Substitutions in a minibinder directed at a DUF2004 domain-containing protein

The target was a DUF2004 domain-containing protein from Bacteroidota.

Target sequence: MHAKIRIIKKELAEDNLSVLFDIGIIEKTMPAEFSLEEPGLSIENYNALLQKGEETLEILYYKNEIERIKEEISIEITESAYEGDFRTEEYANLVKDLFVSGFHFFEEDIIIVFMAPEIFSNNTINVQLDYLLEIQDLSIEWWS

Starting minibinder sequence: MSEEEREDAILRVEIPFPRGGIITVIVDKDGNIIVEEEGINPKKEVEVEASGDSIVVTLRRRRERRR

Modelled complex:
Amino acid sequence: MHAKIRIIKKELAEDNLSVLFDIGIIEKTMPAEFSLEEPGLSIENYNALLQKGEETLEILYYKNEIERIKEEISIEITESAYEGDFRTEEYANLVKDLFVSGFHFFEEDIIIVFMAPEIFSNNTINVQLDYLLEIQDLSIEWWS
Amino acid sequence: MSEEEREDAILRVEIPFPRGGIITVIVDKDGNIIVEEEGINPKKEVEVEASGDSIVVTLRRRRERRR
């Protein structure tokens, strides 16, 4: 097995394509969803977006961009509490607590879904990036 | 509806932040959103959207551009 990023499973749904990736360097599987502006009628409709997703995952994990993103969102979240002195311990604890739970690929942007269960036990942290991997928005989502 | 009434389909969610900050989101039956912030950095813009089964809180700096 030589592929860095490998598709294990694809499932076409009414509104999107669900994919399970194997990411070799972290030895984990990772769920992702792919959405077109108009839902595709077949898996083939998603081929171009799938290629972008695979290339993006390779950059994220094999070029270590995921750690940069974790650091950036940890700074943003830590600063949201107070305008005051940055506390290295709180930042480090959040960086350590963050892990990716999934991806959502759209034609123009990406959402990385993080969890930080020690700090945000009932929430997801959704990070919107463009395809240059620049963070556009950060949101915290609570599900009922 | 107005919020009357006891039945309240009012949704109330508290989202904790590091260092004790809290954003509280209240949604009434008409879809009106009330947002209360405690201990949140005033230089951050907080946008809140209630959408079906979720509440999404977006944090942005005022007028910041990223590279």

All structures and binding effects described here were predicted by computation, and none was measured in the laboratory.

The first round changed the binder's leucine 11 to alanine, serine 54 to alanine, valine 56 to isoleucine and arginine 66 to phenylalanine. Here the substitutions lowered predicted binding. Position 11 lay in the first strand, 54 and 56 in the fifth, and 66 in the tail. Neither design could be placed reliably on the target, so no contact explained the loss. The starting design remained the template, the best design so far and the basis for the next variant.

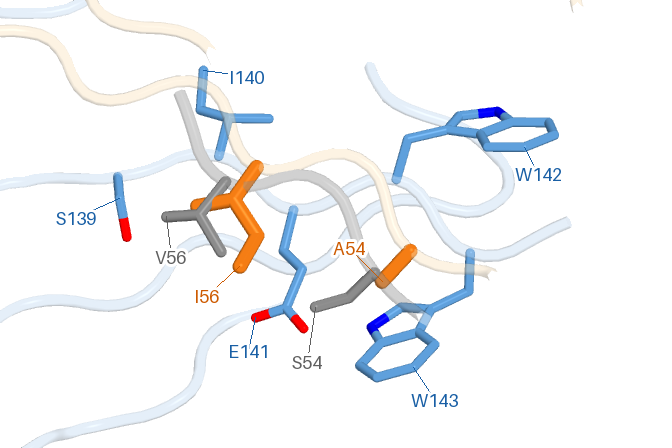
Serine 54 to alanine and valine 56 to isoleucine, with old side chains in gray, new ones in orange and target residues Ser139 to Trp143 in blue. Dashes in these pictures mark polar contacts in a single prediction; only those that persist from model to model count as bonds in the text.

In the second round, lysine 43 to glycine and serine 54 to lysine appeared largely inconsequential for predicted binding. The pair moved a positive charge from a binder loop to the fifth strand, leaving the net charge unchanged and the binding mode unresolved. Neither was kept.

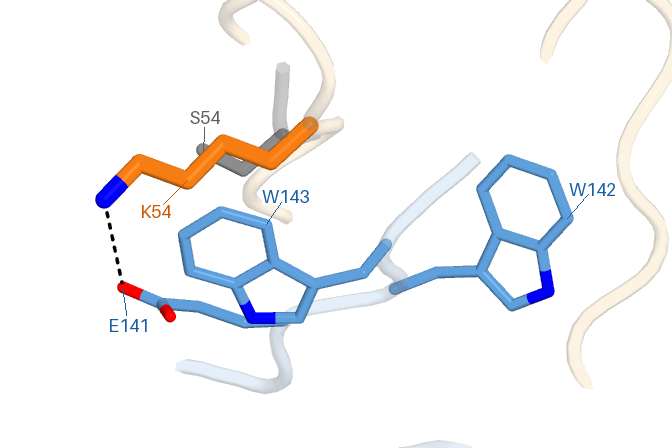
Serine 54 to lysine, with target Glu141, Trp142 and Trp143.

Under the third round's variant, leucine 11 to glutamate with glycine 39 to alanine, interaction with the target was predicted to be essentially unaffected. An acid in the binder's first strand and a less flexible loop residue produced no dependable interface, and the template stood.

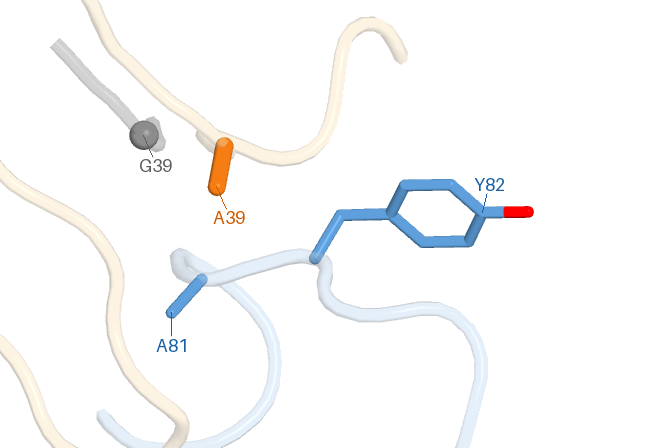
Glycine 39 to alanine, with target Ala81 and Tyr82.

The fourth round changed only leucine 59 to isoleucine, which kept predicted binding about steady. This fifth-strand side chain retained its size and hydrophobicity while branching closer to the backbone. The binder's placement was still uncertain, and leucine was retained.

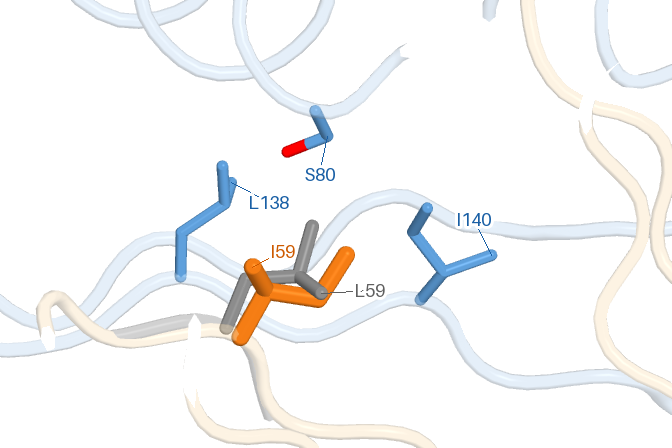
Leucine 59 to isoleucine, with target Ser80, Leu138 and Ile140.

In the fifth round, glycine 39 to alanine and isoleucine 55 to arginine appeared detrimental to predicted binding and were set aside. Arginine replaced a β-branched residue of the kind that strands favour, but without a trustworthy complex the cause remained open.

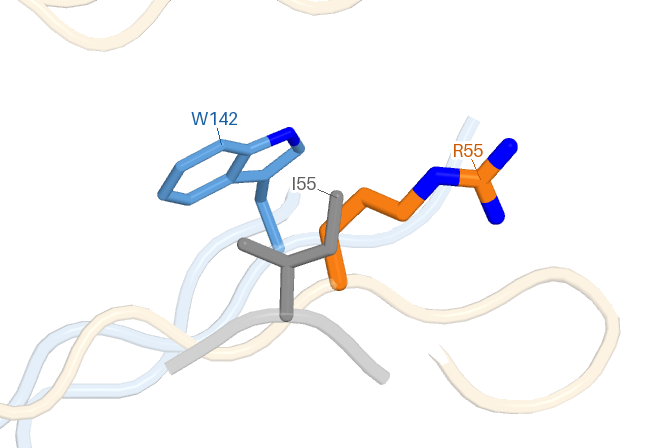
Isoleucine 55 to arginine, with target Trp142.

With proline 18 to alanine and leucine 59 to lysine, in the sixth round, the modelled interaction was disfavoured relative to the template. The binder lost a backbone constraint in its first strand and exchanged a hydrophobic side chain for a charged one in its fifth. No reliable contacts were available to explain the effect.

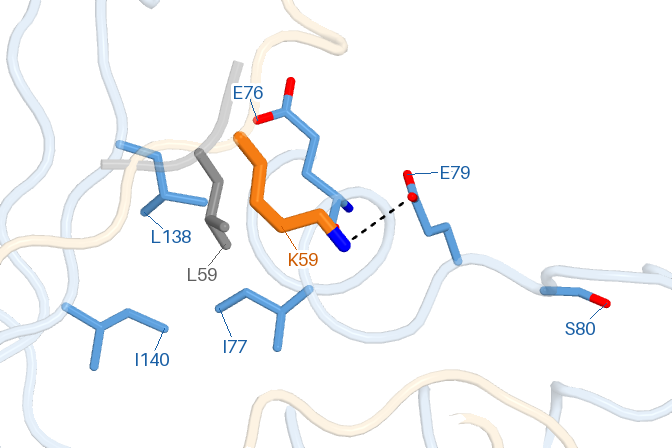
Leucine 59 to lysine, with target Glu76, Ile77, Leu138 and Ile140.

The seventh round combined phenylalanine 17 to asparagine, lysine 43 to arginine, leucine 59 to asparagine and arginine 66 to tyrosine. Here predicted binding fell. Two large nonpolar residues in the binder's strands became small amides, which may have removed useful packing surface, although the complex was too uncertain to show this.

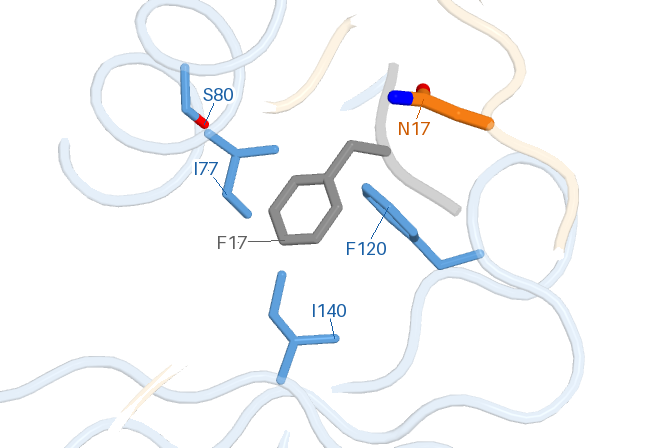
Phenylalanine 17 to asparagine, with target Ile77, Ser80, Phe120 and Ile140.

In the eighth round, phenylalanine 17 to tyrosine, lysine 43 to asparagine, isoleucine 55 to alanine and arginine 67 to glutamate appeared harmful to predicted binding. The binder became more negative, which might suit an acidic target poorly, but two strand residues changed as well and no interface could be assigned.

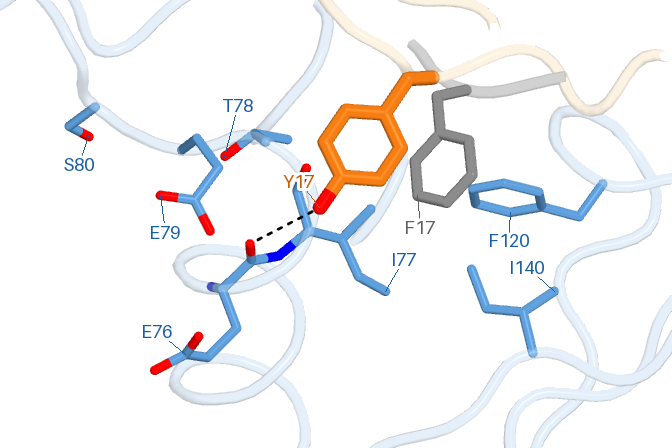
Phenylalanine 17 to tyrosine, with target Glu76 to Ser80, Phe120 and Ile140.

The ninth round introduced proline 18 to leucine, arginine 19 to isoleucine, asparagine 41 to valine and leucine 59 to glutamate. Under this variant, interaction was predicted to be disfavoured. Two binder loop residues lost their hydrogen-bonding side chains and the fifth strand gained an acid, though the unsettled placement left the loss unexplained.

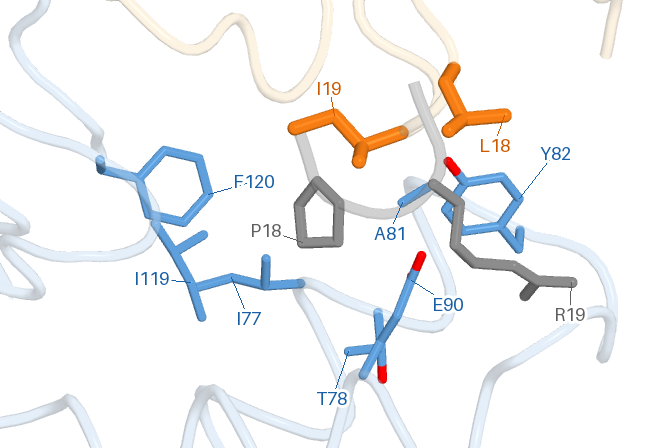
Proline 18 to leucine and arginine 19 to isoleucine, with target Ile77, Ala81, Glu90 and Ile119.

In the tenth round, isoleucine 15 to leucine, serine 54 to arginine, isoleucine 55 to proline and leucine 59 to serine lowered predicted binding. Proline lacks the amide hydrogen used in strand pairing and could have disturbed the binder's fifth strand, but it was not tested alone and no credible contacts emerged. The starting design was still the template.

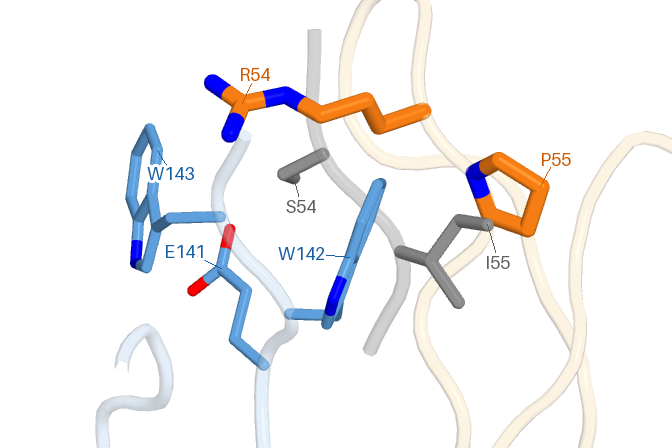
Serine 54 to arginine and isoleucine 55 to proline, with target Glu141 to Trp143.

In the eleventh round, arginine 61 to alanine appeared beneficial to predicted binding, and the variant became the template. The binder now took a well-defined position, its fifth strand pairing through backbone hydrogen bonds with the target strand that carries Leu138 and Trp142. Binder Ala61, at the end of the fifth strand, only grazed target Gln136 and Asp137. Such slight contact hardly explained the gain, so removing a long, charged side chain may instead have helped the strands align.

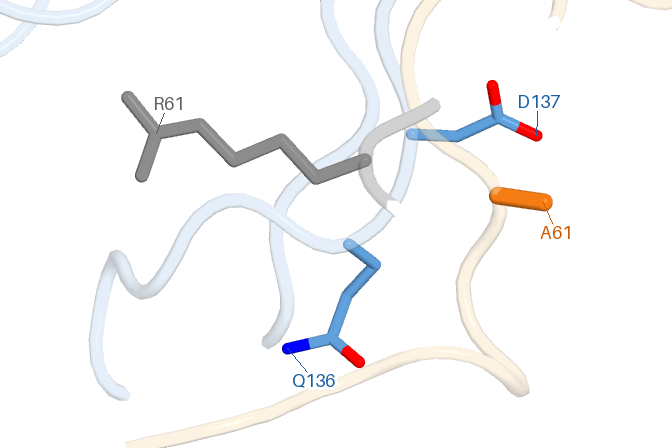
Arginine 61 to alanine, with target Gln136 and Asp137 and the preceding binder superimposed on the variant's pose.

Under the twelfth round's variant, isoleucine 55 to leucine with arginine 62 to tyrosine, the computed interaction was disfavoured. In the template, binder Ile55 lay against target Trp142 and binder Arg62 against target Gln136, each also joined to its partner by a backbone hydrogen bond. The variant lost this defined arrangement and was discarded. Both new residues could in principle make the same backbone bonds, which suggested that side-chain shape or charge mattered too.

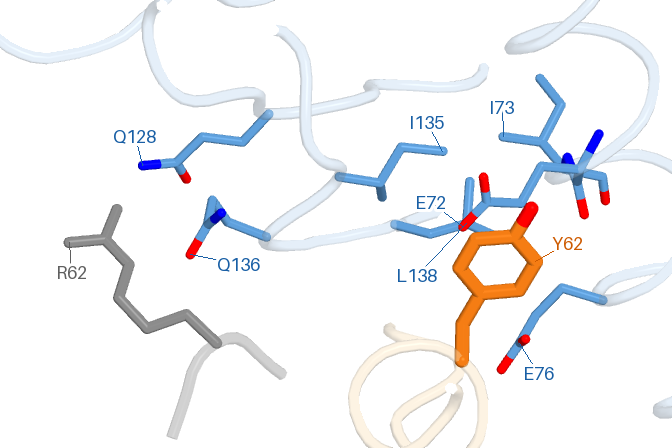
Arginine 62 to tyrosine, superimposed on the template's pose, with target Glu72, Glu76, Gln136 and Leu138.

The thirteenth round changed isoleucine 40 to serine and proline 42 to tyrosine. Here predicted binding fell sharply. These binder loop residues had made only glancing contacts, Ile40 with target Ser80 and Ala81, and Pro42 with target Glu83, yet the variant could no longer be placed reliably. They flanked binder Asn41, which hydrogen-bonded to the target backbone, so one or both may have held the loop in a suitable shape.

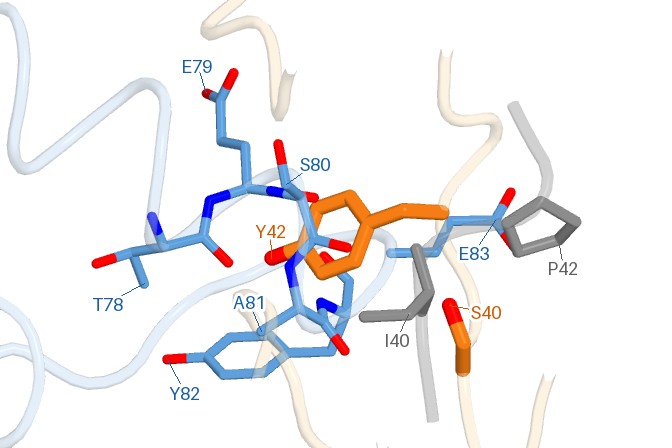
Isoleucine 40 to serine and proline 42 to tyrosine, superimposed on the template's pose, with target Thr78 to Glu83.

In the fourteenth round, leucine 59 to phenylalanine appeared severely detrimental to predicted binding. Binder Leu59 had nestled among target Ile77, Leu138 and Ile140 while its backbone bonded to that of Leu138. With phenylalanine, no dependable complex remained. Since both residues are hydrophobic, the likely problem was fit, with a larger, rigid ring crowding the space between the target's helix and strand.

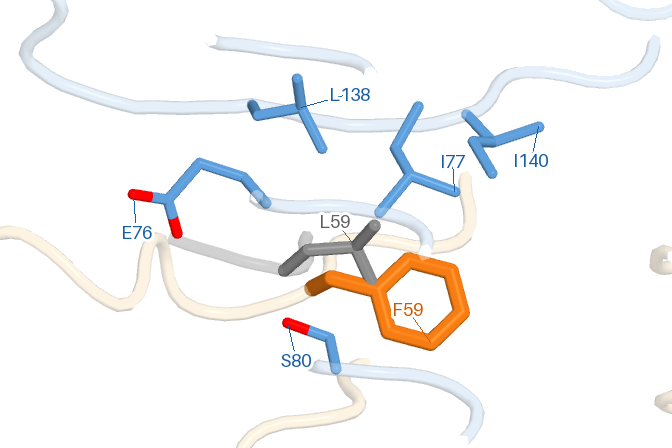
Leucine 59 to phenylalanine, with target Ile77, Ser80, Leu138 and Ile140.

The fifteenth round combined phenylalanine 17 to tyrosine, asparagine 41 to isoleucine, lysine 44 to arginine and isoleucine 55 to serine. Interaction was predicted to be strongly disfavoured, and the template was kept. Binder Phe17 had rested against target Ile77, Ser80 and Phe120, while binder Asn41 had hydrogen-bonded to the backbone of target Glu79 and Ser80. Binder Lys44 had formed a salt bridge with target Glu76, and binder Ile55 had covered target Trp142. The variant had no settled binding mode. Arginine preserved the charge, but a hydroxyl in a mostly nonpolar site, the loss of the loop amide or reduced packing against the tryptophan could each have contributed.

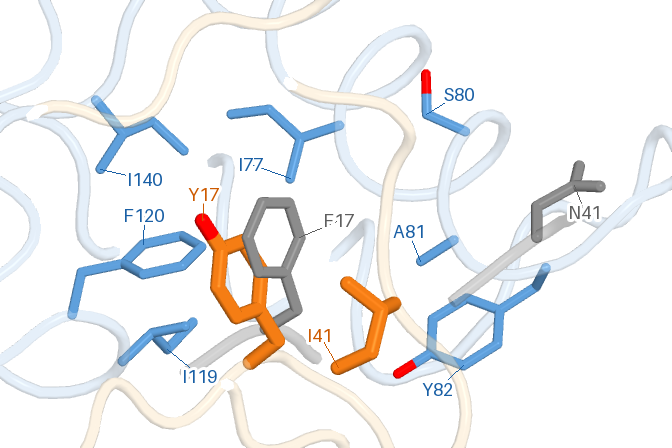
Phenylalanine 17 to tyrosine and asparagine 41 to isoleucine, with target Ile77, Ser80, Tyr82 and Phe120.

In the sixteenth round, aspartate 53 to asparagine kept predicted binding roughly steady and was not adopted. With either side chain, this binder loop residue hydrogen-bonded to target Ser144 through its own backbone, which probably explained why removing the charge mattered so little.

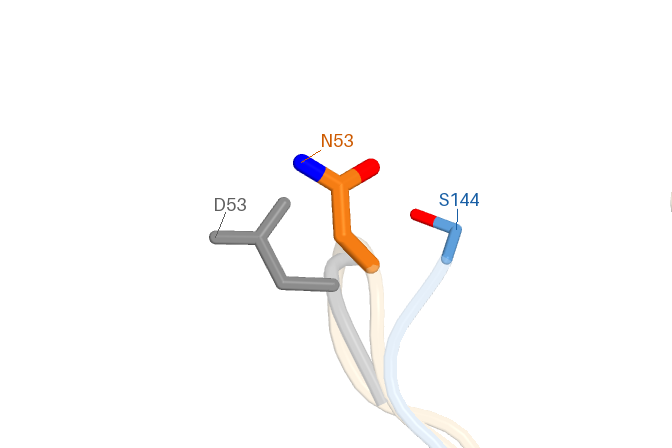
Aspartate 53 to asparagine, with target Ser144.

The seventeenth round introduced valine 13 to alanine, lysine 44 to phenylalanine, isoleucine 55 to valine and alanine 61 to arginine. Together they appeared beneficial to predicted binding, and all four entered the template. The binder's smaller Ala13 and Val55 both stayed against target Trp142, and Val55 preserved the backbone hydrogen bond. In the fourth strand, binder Phe44 still lay over target Glu79 and Ser80 but gave up the lysine's salt bridge to Glu76. Binder Arg61 now paired with both target Glu76 and Glu79, where alanine had merely brushed Gln136 and Asp137.

Neighbouring contacts shifted as well. Binder Arg60 moved its salt bridge from target Glu72 to Asp137, and binder Leu59 exchanged packing against target Ile77 and Leu138 for contact with Ser80. Because removing Arg61 had helped in the eleventh round, its value probably depended on its surroundings. Replacing Lys44 may have left the acidic helix free for the arginine, but no single substitution could be credited.

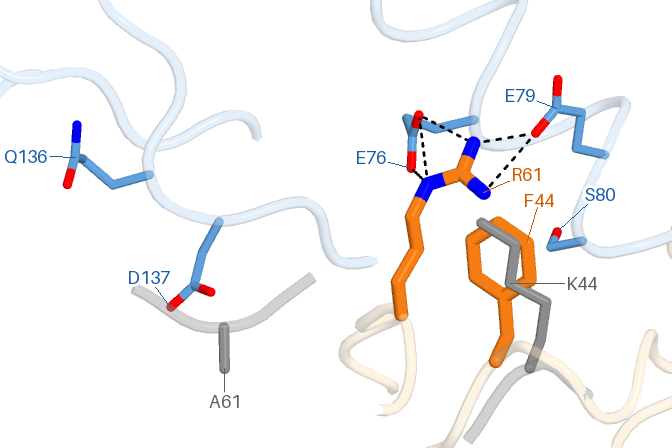
Lysine 44 to phenylalanine and alanine 61 to arginine, with target Glu76, Glu79, Ser80, Gln136 and Asp137.

Under the eighteenth round's variant, glycine 21 to alanine with aspartate 53 to asparagine, interaction was predicted to be favoured, and both substitutions were kept. Gly21, in the binder's second strand, had made no lasting contact, whereas the methyl group of Ala21 met target Ala81. Binder Asn53 retained the backbone bonds to target Ser144, and binder Thr58 gained a hydrogen bond to target Ser139. The small nonpolar contact at position 21 was the likelier source of the gain, since Asn53 alone had made little difference, although that was on an earlier template.

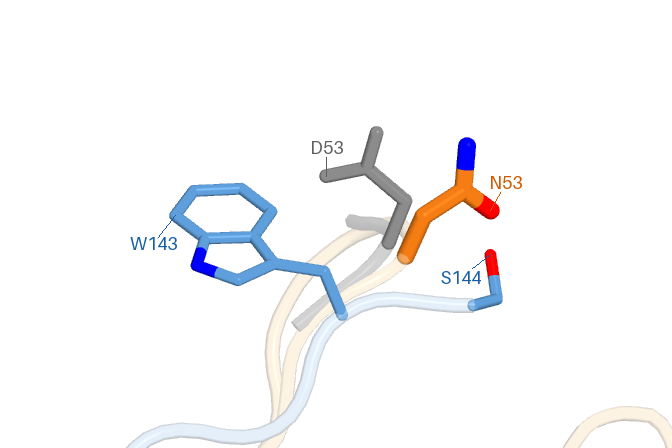
Aspartate 53 to asparagine, with target Trp143 and Ser144.

This variant was the best design overall, with a well-defined modelled interface and far better predicted binding than the start. It differed from the starting binder by Ala13, Ala21, Phe44, Asn53 and Val55.

Final sequence: MSEEEREDAILRAEIPFPRGAIITVIVDKDGNIIVEEEGINPKFEVEVEASGNSVVVTLRRRRERRR

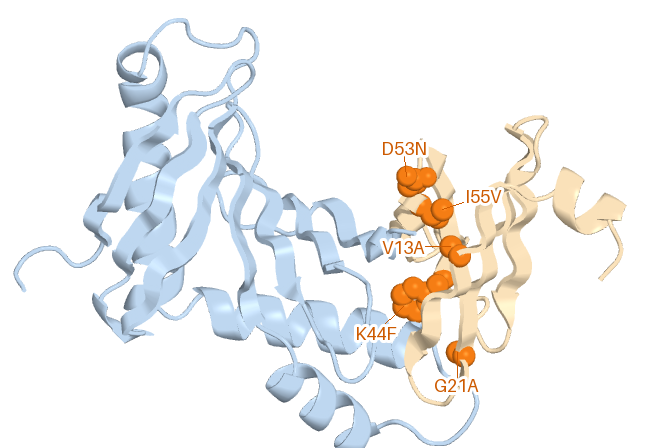
The whole final complex, with the target in pale blue, the binder in pale orange and the side chains that differ from the start as orange spheres.

Taken together, the predictions favoured a binder that paired with the target's terminal strand. Binder Asn53, Val55, Val57 and Leu59 made backbone hydrogen bonds with target Ser144, Trp142, Ile140 and Leu138, respectively. A nonpolar, β-branched residue suited binder position 55 and leucine suited 59, while 53 accepted either aspartate or asparagine. Nonpolar side chains covered the adjoining surface: binder Leu11, Ala13 and Ile15 met target Trp142, binder Ile15 and Phe17 met target Phe120 and Ile140, and the compact Pro18 and Ala21 met target Ala81.

Around this core, the models favoured arginines facing the target's acids, with binder Arg19 at Glu90, Arg60 at Asp137, and Arg61 at Glu76 and Glu79, the last in a design that also laid Phe44 on the target helix. Binder Asn41 supplied hydrogen bonds to the end of that helix. The clearest thing to avoid was phenylalanine at binder position 59. On the less direct evidence of combined substitutions, the predictions also disfavoured polar residues at 17, 55 or 59, proline or the loss of β-branching at 55, and changes to the loop from Ile40 to Pro42.